User: The target is a quercetin dioxygenase-like cupin family protein from Actinomycetes, possibly a single domain of it, and the binder is a nanobody.

Target: MSVVHAGDAEVHEMHGATFTSYVAPRTGSGELCAWRLDIKPDTTGVAHSVTREEVLYLLDGELRVTVEGVTHTVIKGDAVLVPAGATLRVDNLGPTTATAWVSTSVGLEGVLADGTRITPPWVS

Starting nanobody: EVQLVESGGGQVETGGSLRLSCQASGSISSILELAWFRQRPGKEREFVATIFVAKGTTTYGSSVKGRFTISRDNAKSTVYLQMNSLKPEDTAVYYCYAAGWFSGSWGQGTQVTVSS

A model of the two together, with the target as the first chain:
């Protein structure tokens, strides 16, 4: 199926953040994953690293994105490249929900500070 | 959502002990690590201890290593902080923190006061 309708997207919620997975192996993708990310105001992120490159494109709102310890202010229309292996933290310290489109490759794992590897549910 | 409720705070003499508890509820399957932070009077919130859910790995802030122990009880969705050999410098509001992959949740805090 070449079109993933909103009703077929899989929703995953974390504290303050919602991941709406459109493109993933579950919906027939062999190479790419993509999801909408919505982050409520006053949401403080957690530093983590990922094994594949990620691209975040900001559709609305404002984010503070920290990549390898360097914090950037990201506004609507900006794109962020997170290199494979880089440490990432995303905060929404603004007054409104931030909305982004995020892409990565199939096979992405997250790596915690203790070396534990996990597969986020929105890339499966 | 994850909700966290701390308990066990109070007043204790120097050299004494307290055990803090934090009960997690809600979307607890999303929790990857549990931690304690504290905010001493006039200071910024500082790291105390953490435990990772998958491996059970623990780490401690330098000021509490050897005196404090973090542990958890999976059956009760509860994390503990055993605080021994307490000093007046340990007086603070202690906060429970639960981290998922992307973001985390804070408890409301419990006051610990260590008297001379």
């Amino acid at each position: 199926m070449s079109v993933v309708h909103a009703g077929d997207a899989e929703v995953h919620e974390m504290h303050g953040a919602t991941f709406t997975s459109y493109v993933a192996p579950r919906t027939g993708s062999g190479e790419l994953c993509a999801w909408r990310l919505d982050i409520k105001p006053d949401t403080t992120g957690v530093a983590h690293s990922v094994t594949r490159e990620e691209v975040l494109y900001l559709l609305d709102g404002e984010l503070r994105v920290t990549v390898e310890g360097v914090t950037h202010t990201v506004i609507k229309g900006d794109a962020v490249l997170v290199p494979a292996g880089a440490t990432l933290r995303v905060d929404n310290l603004g007054p409104t929900t931030a909305t982004a489109w995020v892409s990565t490759s199939v096979g992405l794992e997250g790596v915690l500070a203790d070396g534990t590897r996990i597969t986020p549910p929105w890339v499966s | 959502e994850v909700q966290l409720v701390e308990s066990g705070g109070g007043q204790v003499e120097t050299g004494g002990s307290l055990r803090l508890s934090c009960q997690a509820s809600g979307s607890i399957s999303s929790i990857l690590e549990l931690a304690w932070f504290r905010q001493r009077p006039g200071k910024e919130r500082e790291f105390v201890a953490t435990i990772f859910v998958a491996k059970g790995t623990t780490t401690y802030g330098s000021s509490v290593k050897g005196r404090f122990t973090i542990s958890r009880d999976n059956a009760k969705s509860t994390v503990y902080l055993q605080m021994n050999s307490l000093k007046p410098e340990d007086t603070a509001v202690y906060y429970c923190y639960a981290a998922g992959w992307f973001s985390g949740s804070w408890g409301q805090g419990t006051q610990v006061t260590v008297s001379s």

Where does it sit?

Reply: Numbering runs sequentially along each chain. In CDR3, binder F102 occupies a hydrophobic pocket formed by target A17, F19, L37, I39 and V90, while binder S103 and S105 hydrogen-bond to target H15. CDR1 and CDR2 lie around target L112 and D114. All structures and binding outcomes here are computed predictions, not measurements.

User: Take T57R with F102D. T57 rests against target D114, and F102 fills that pocket.

Reply: This variant is predicted to bind far worse, so the starting design remains the parent. No reliable pose emerges. Burying a carboxylate among hydrophobic residues is a likely cost, though T57R may contribute.

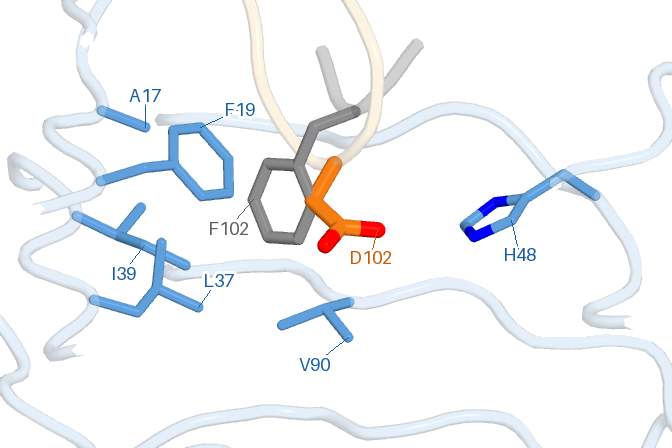
F102D beside target A17, F19, I39 and V90, with the old side chain gray, the new one orange and target residues blue. Each close-up shows one of several predicted models, with close polar atoms joined by dashes; only those that persist from model to model count as bonds in the text.

User: What about L32M, F52Y, A54K and G100W? L32 and F52 meet target L112, F52 also D114, while A54 grazes target T116 and G100 grazes V46.

Reply: It is a poorer predicted binder, and its placement is uncertain. Tryptophan may crowd the space at glycine, but no substitution is isolated.

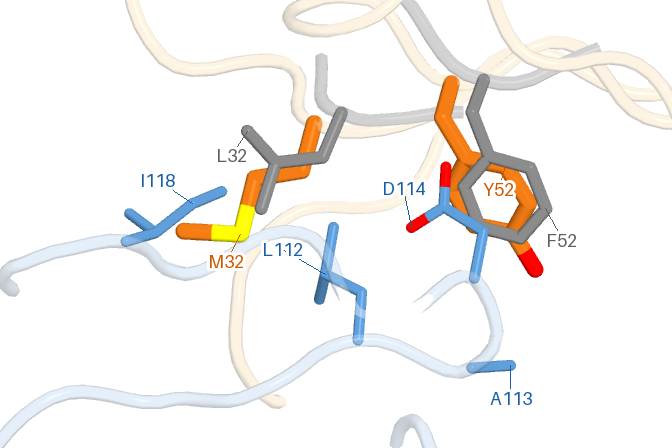
F52Y and L32M near target L112, A113, D114 and I118.

User: And L32R with F102W, changing the residue on target L112 and the pocket residue?

Reply: Predicted binding is better, and this becomes the parent. R32 still lies against L112. W102 keeps the pocket and the backbone hydrogen bond to target V46, and adds target H48. The larger ring plausibly fills the space better, though credit is shared.

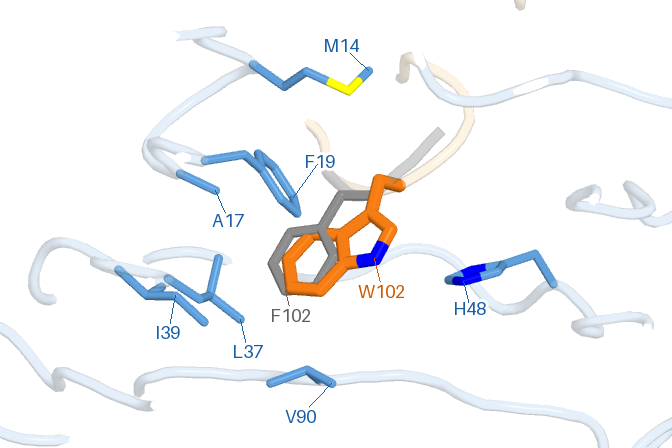
F102W among target F19, L37, I39, H48 and V90.

User: Y97 only brushes target T44, G45 and V46. What does Y97I do?

Reply: It makes a far poorer predicted binder, with no dependable pose. Such light contacts don't explain that; perhaps a branched side chain disturbs the base of CDR3.

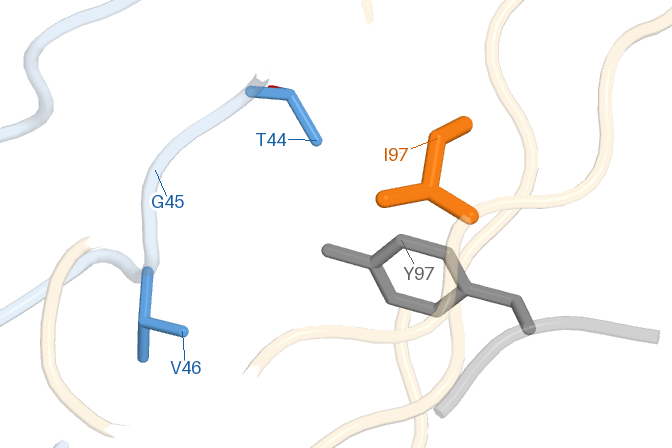
Y97I near target T44, G45 and V46.

User: S103 sits against target H15 and hydrogen-bonds to its backbone. How does S103E fare?

Reply: The variant is predicted to bind far worse and cannot be placed with confidence. A charged side chain may be hard to accommodate here.

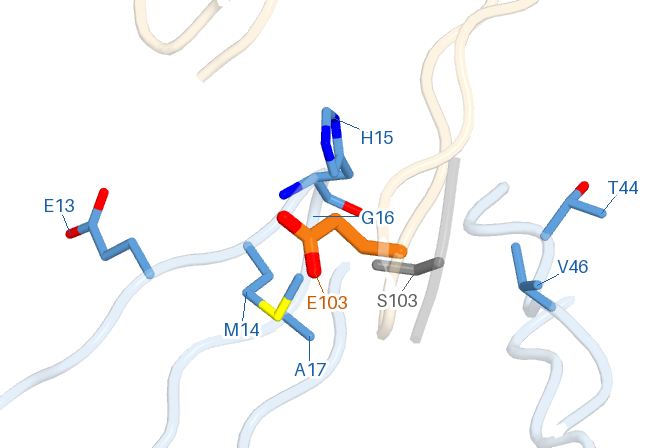
S103E laid onto the parent's pose, near target H15, G16 and A17.

User: Consider S30N with K55Y. S30 hydrogen-bonds to target H15, and K55 just reaches target D114.

Reply: Predicted binding is far worse, without a settled pose. Disturbing the H15 bond or removing a positive charge near D114 could be responsible.

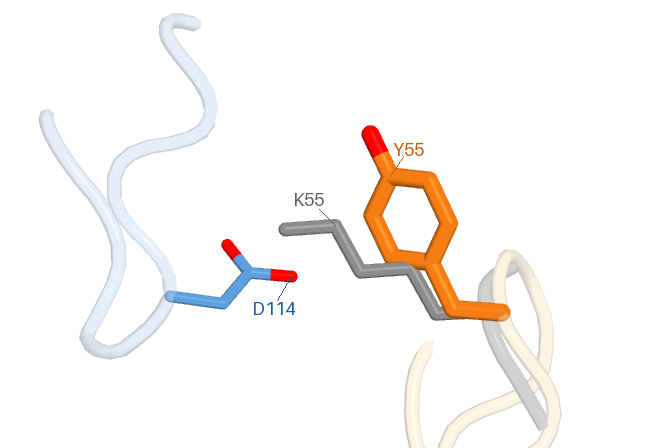
K55Y laid onto the parent's pose, beside target D114.

User: S105 also hydrogen-bonds to target H15. What about S105P?

Reply: That gives a far poorer predicted binder, with no trustworthy placement. Proline has neither a hydroxyl nor a backbone NH and stiffens the loop, any of which may cost the hold on H15.

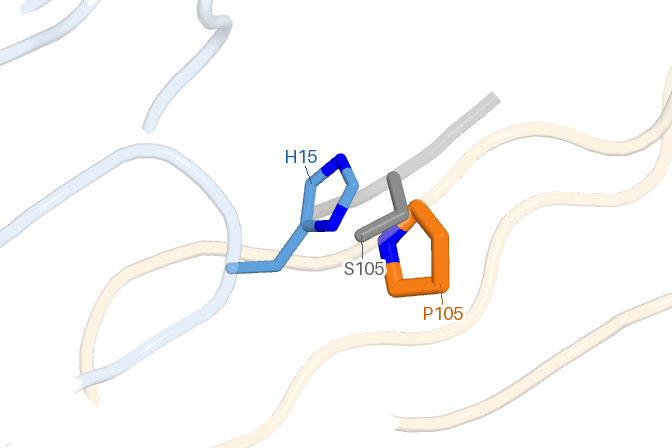
S105P beside target H15.

User: Now S30P, E33I, Y97R and S103F. S30 and S103 bond to target H15, E33 has no steady partner, and Y97 skims target T44 to V46.

Reply: This is a better predicted binder and becomes the parent. P30 meets target M14, I33 meets target L112, and R97 hydrogen-bonds to target T44.

CDR3 also rearranges. F103 takes over the pocket at target A17, F19, I39 and V90, W102 shifts toward target G110, I118, P120 and W122, and W101 moves to target H12, M14, P121 and W122. Seating another aromatic ring probably helps, but no substitution is tested alone.

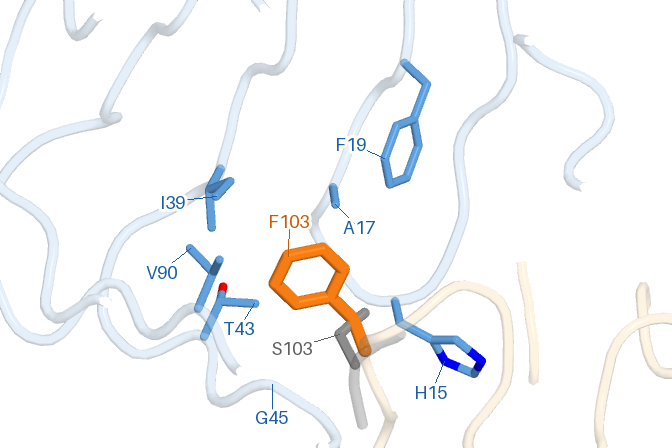
S103F among target A17, F19, I39, T43 and V90.

User: What of F52M with W102F? F52 covers target L112, A113 and D114, and W102 spans target F19, H48, G110, I118, P120 and W122.

Reply: The pair is predicted to bind far worse. M52 loses A113, and F102 keeps only H48, W122 and the backbone bond to target V46. Phenylalanine seems too small for this new seat, although M52 may share the blame.

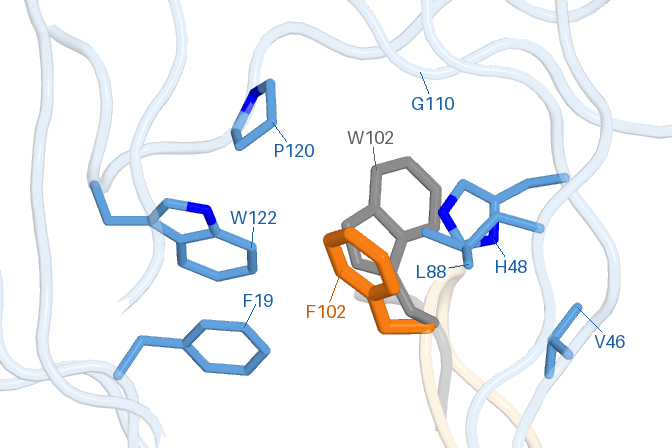
W102F near target F19, H48, P120 and W122.

User: And F52L with W101Y? F52 lies along target L112 to D114, and W101 against target H12, M14, P121 and W122.

Reply: The result is a poorer predicted binder. L52 retains only D114, while Y101 trades H12 for target I118. This variant alone cannot say which change matters.

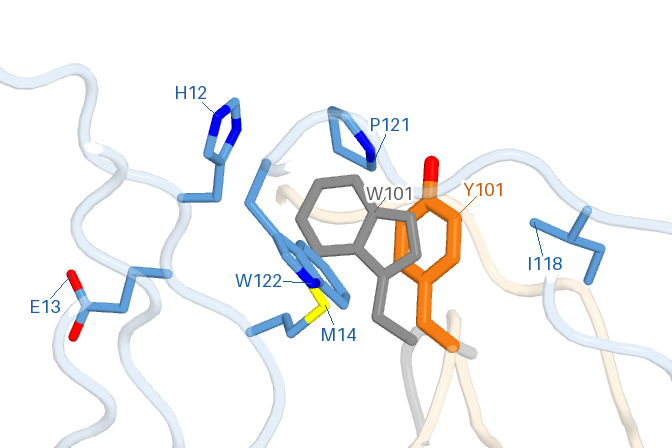
W101Y near target H12, M14, I118, P121 and W122.

User: F103 touches target A17, F19, I39, T43, G45 and V90. How does F103I do?

Reply: It is predicted to bind worse. I103 reaches only A17 and T43, and binder S105 loses a hydrogen bond to target H15. Isoleucine is hydrophobic but apparently too short to fill the pocket.

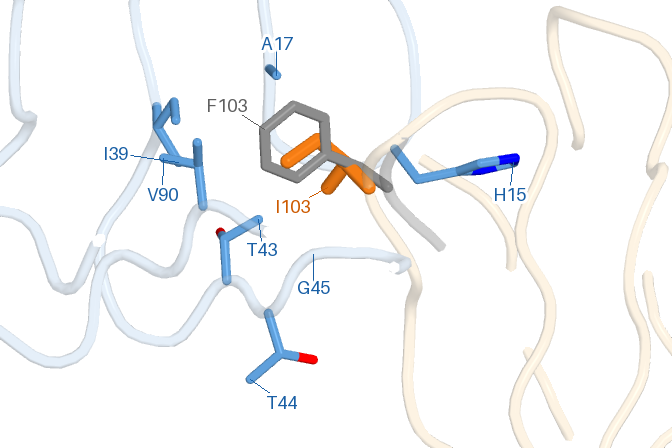
F103I near target A17, I39, T43 and V90.

User: Take R97M with A98L. R97 hydrogen-bonds to target T44, and A98 is in faint contact with target H15.

Reply: Predicted binding is worse. M97 merely grazes target V46, and L98 gains nothing. Methionine cannot replace arginine's hydrogen bonds, which is the likeliest cost.

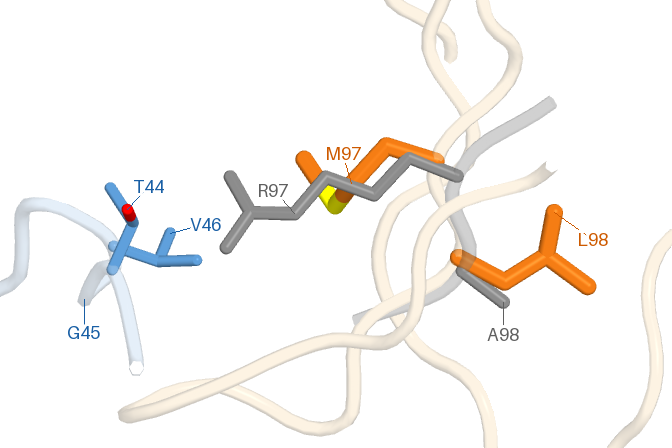
R97M and A98L near target T44, G45 and V46.

User: What about S27P, I33F, A99V and S105L? S27 brushes target M14, I33 rests on L112, A99 skims H15 and V46, and S105 bonds to H15.

Reply: Together they give a far poorer predicted binder. P27 has no steady contact, F33 leaves L112 for V46, and V99 also leans on V46. L105 touches H15 without hydrogen-bonding, a plausible part of the loss.

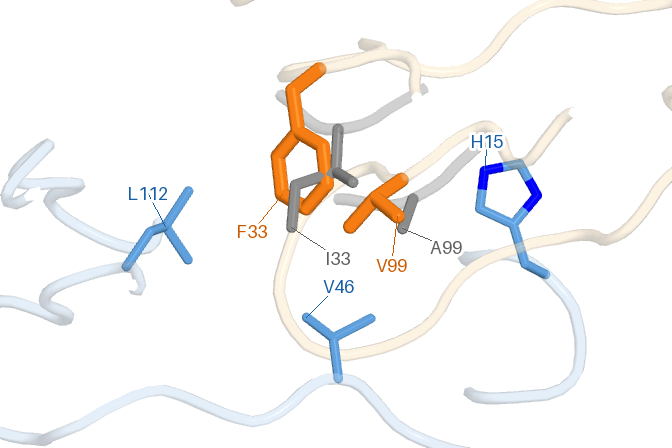
I33F and A99V near target H15, V46 and L112.

User: And S27M with A99N, where the old residues lightly touch target M14, H15 and V46?

Reply: This one is predicted to bind worse. M27 finds no lasting partner, N99 presses against V46, and binder P30 loses M14. A polar amide may suit valine poorly, though the contacts settle little.

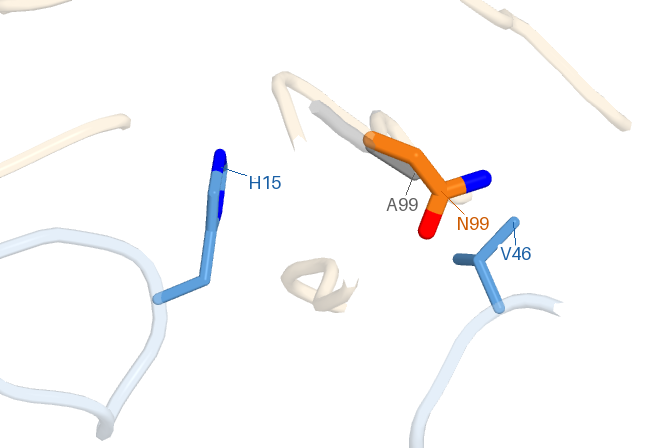
A99N near target H15 and V46.

User: What does W101Y do alone? W101 lies against target H12, M14, P121 and W122.

Reply: It yields a better predicted binder, which becomes the parent. Y101 exchanges H12 for target I118, and binder T57 gains a hydrogen bond to target D114. The smaller ring seems to fit this surface better. That also points to F52L as the liability in the earlier pair.

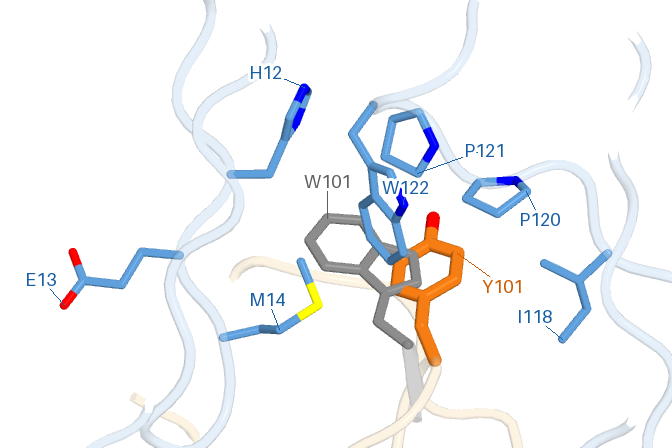
W101Y beside target M14, I118, P121 and W122.

User: Consider F52Q, K55I, A98L and F103W. F52 covers target L112 to D114, K55 bonds to D114's backbone, A98 grazes target H15, and F103 fills the pocket.

Reply: The variant is predicted to bind far worse, with no credible pose. Tryptophan may overfill the pocket, and both CDR2 substitutions could weaken the hold near D114.

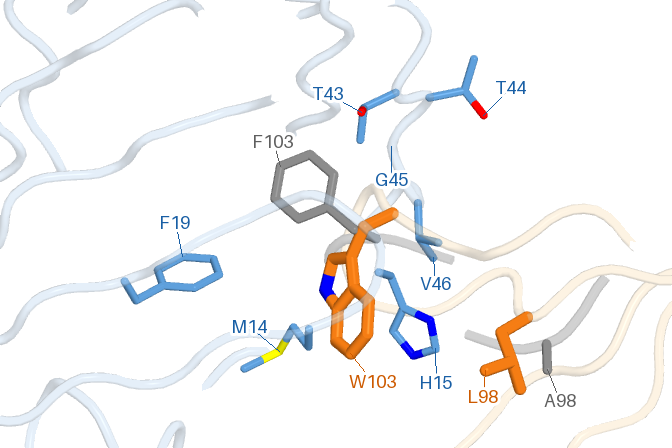
F103W and A98L laid onto the parent's pose, near target H15, F19, T43 and V46.

User: What about F103L with G104L? F103 is in the pocket, and G104 passes close to target H15, T44 and V46.

Reply: It is a far poorer predicted binder whose position is unresolved. Leucine may underfill the pocket at 103 and crowd the narrow passage at 104.

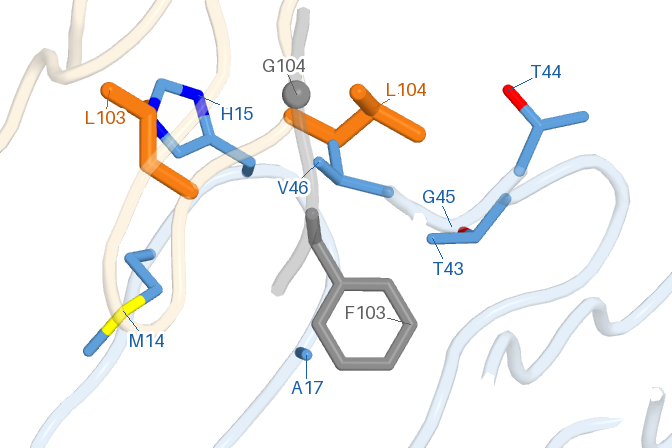
F103L and G104L laid onto the parent's pose, near target H15, A17, T44 and V46.

User: Now I28K, A54N, Y101W and S105T. I28 has no steady contact, A54 brushes target T116, Y101 meets M14, I118, P121 and W122, and S105 bonds to H15.

Reply: Predicted binding is worse. K28 stays unengaged, N54 settles against T116, and W101 adds target P120. T105 loses the backbone bond to H15, and binder T57 its bond to target D114. The result fits a preference for tyrosine at 101, without isolating it.

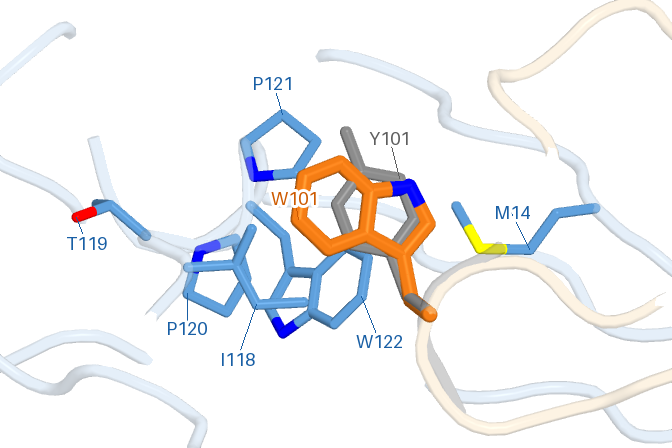
Y101W near target M14, I118, P120, P121 and W122.

User: And R32T with Y101V? Both old residues touch target I118, and Y101 also meets M14, P121 and W122.

Reply: This variant is predicted to bind far worse. T32 keeps I118, but V101 moves to target H48, L112 and I118. Without its ring, the residue probably cannot hold the surface around P121 and W122, though R32T may also matter.

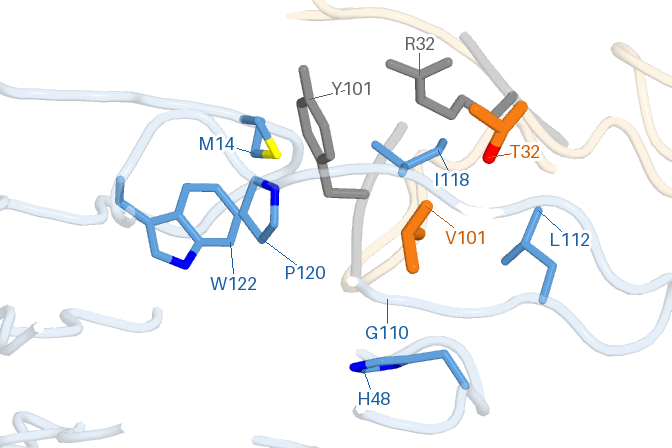
Y101V and R32T near target M14, H48, L112, I118 and W122.

User: Which design comes out best?

Reply: The one carrying S30P, L32R, E33I, Y97R, W101Y, F102W and S103F. It is a far better predicted binder than the start, with a confidently modelled interface.

Final nanobody: EVQLVESGGGQVETGGSLRLSCQASGSISPIRILAWFRQRPGKEREFVATIFVAKGTTTYGSSVKGRFTISRDNAKSTVYLQMNSLKPEDTAVYYCRAAGYWFGSWGQGTQVTVSS

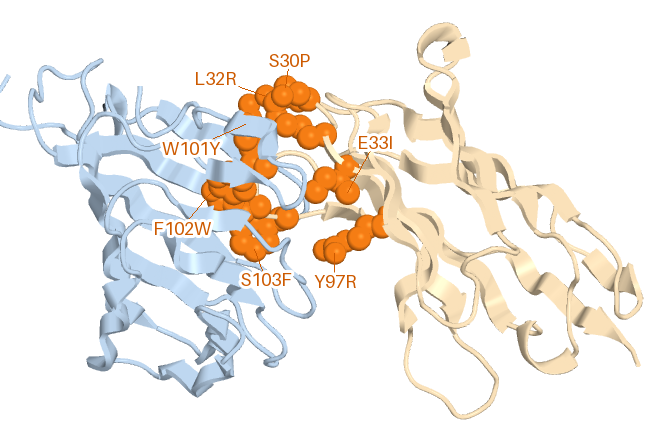
The whole final complex, with the target pale blue, the binder pale orange and side chains that differ from the start as orange spheres.

User: What does this target want from a binder?

Reply: The predictions favor a run of aromatic residues in CDR3, each sized to its seat: tyrosine at 101 against target M14, I118, P121 and W122, tryptophan at 102 between target F19, H48 and W122, and phenylalanine at 103 in the pocket of target A17, F19, I39 and V90. Single substitutions support the choices at 101 and 103, while 102 rests on combined changes.

Around that core, they favor hydrogen bonds from binder R97 to target T44 and G45, from S105 to target H15, and from K55 and T57 to target D114. Binder I33 and F52 provide hydrophobic cover for target L112, and R32 lies against target I118.

They disfavor acidic residues at 102 or 103, aliphatic replacements for the rings, and proline at 105. Less certainly, they argue against replacing F52 or enlarging the small residues at 98 to 100 and 104.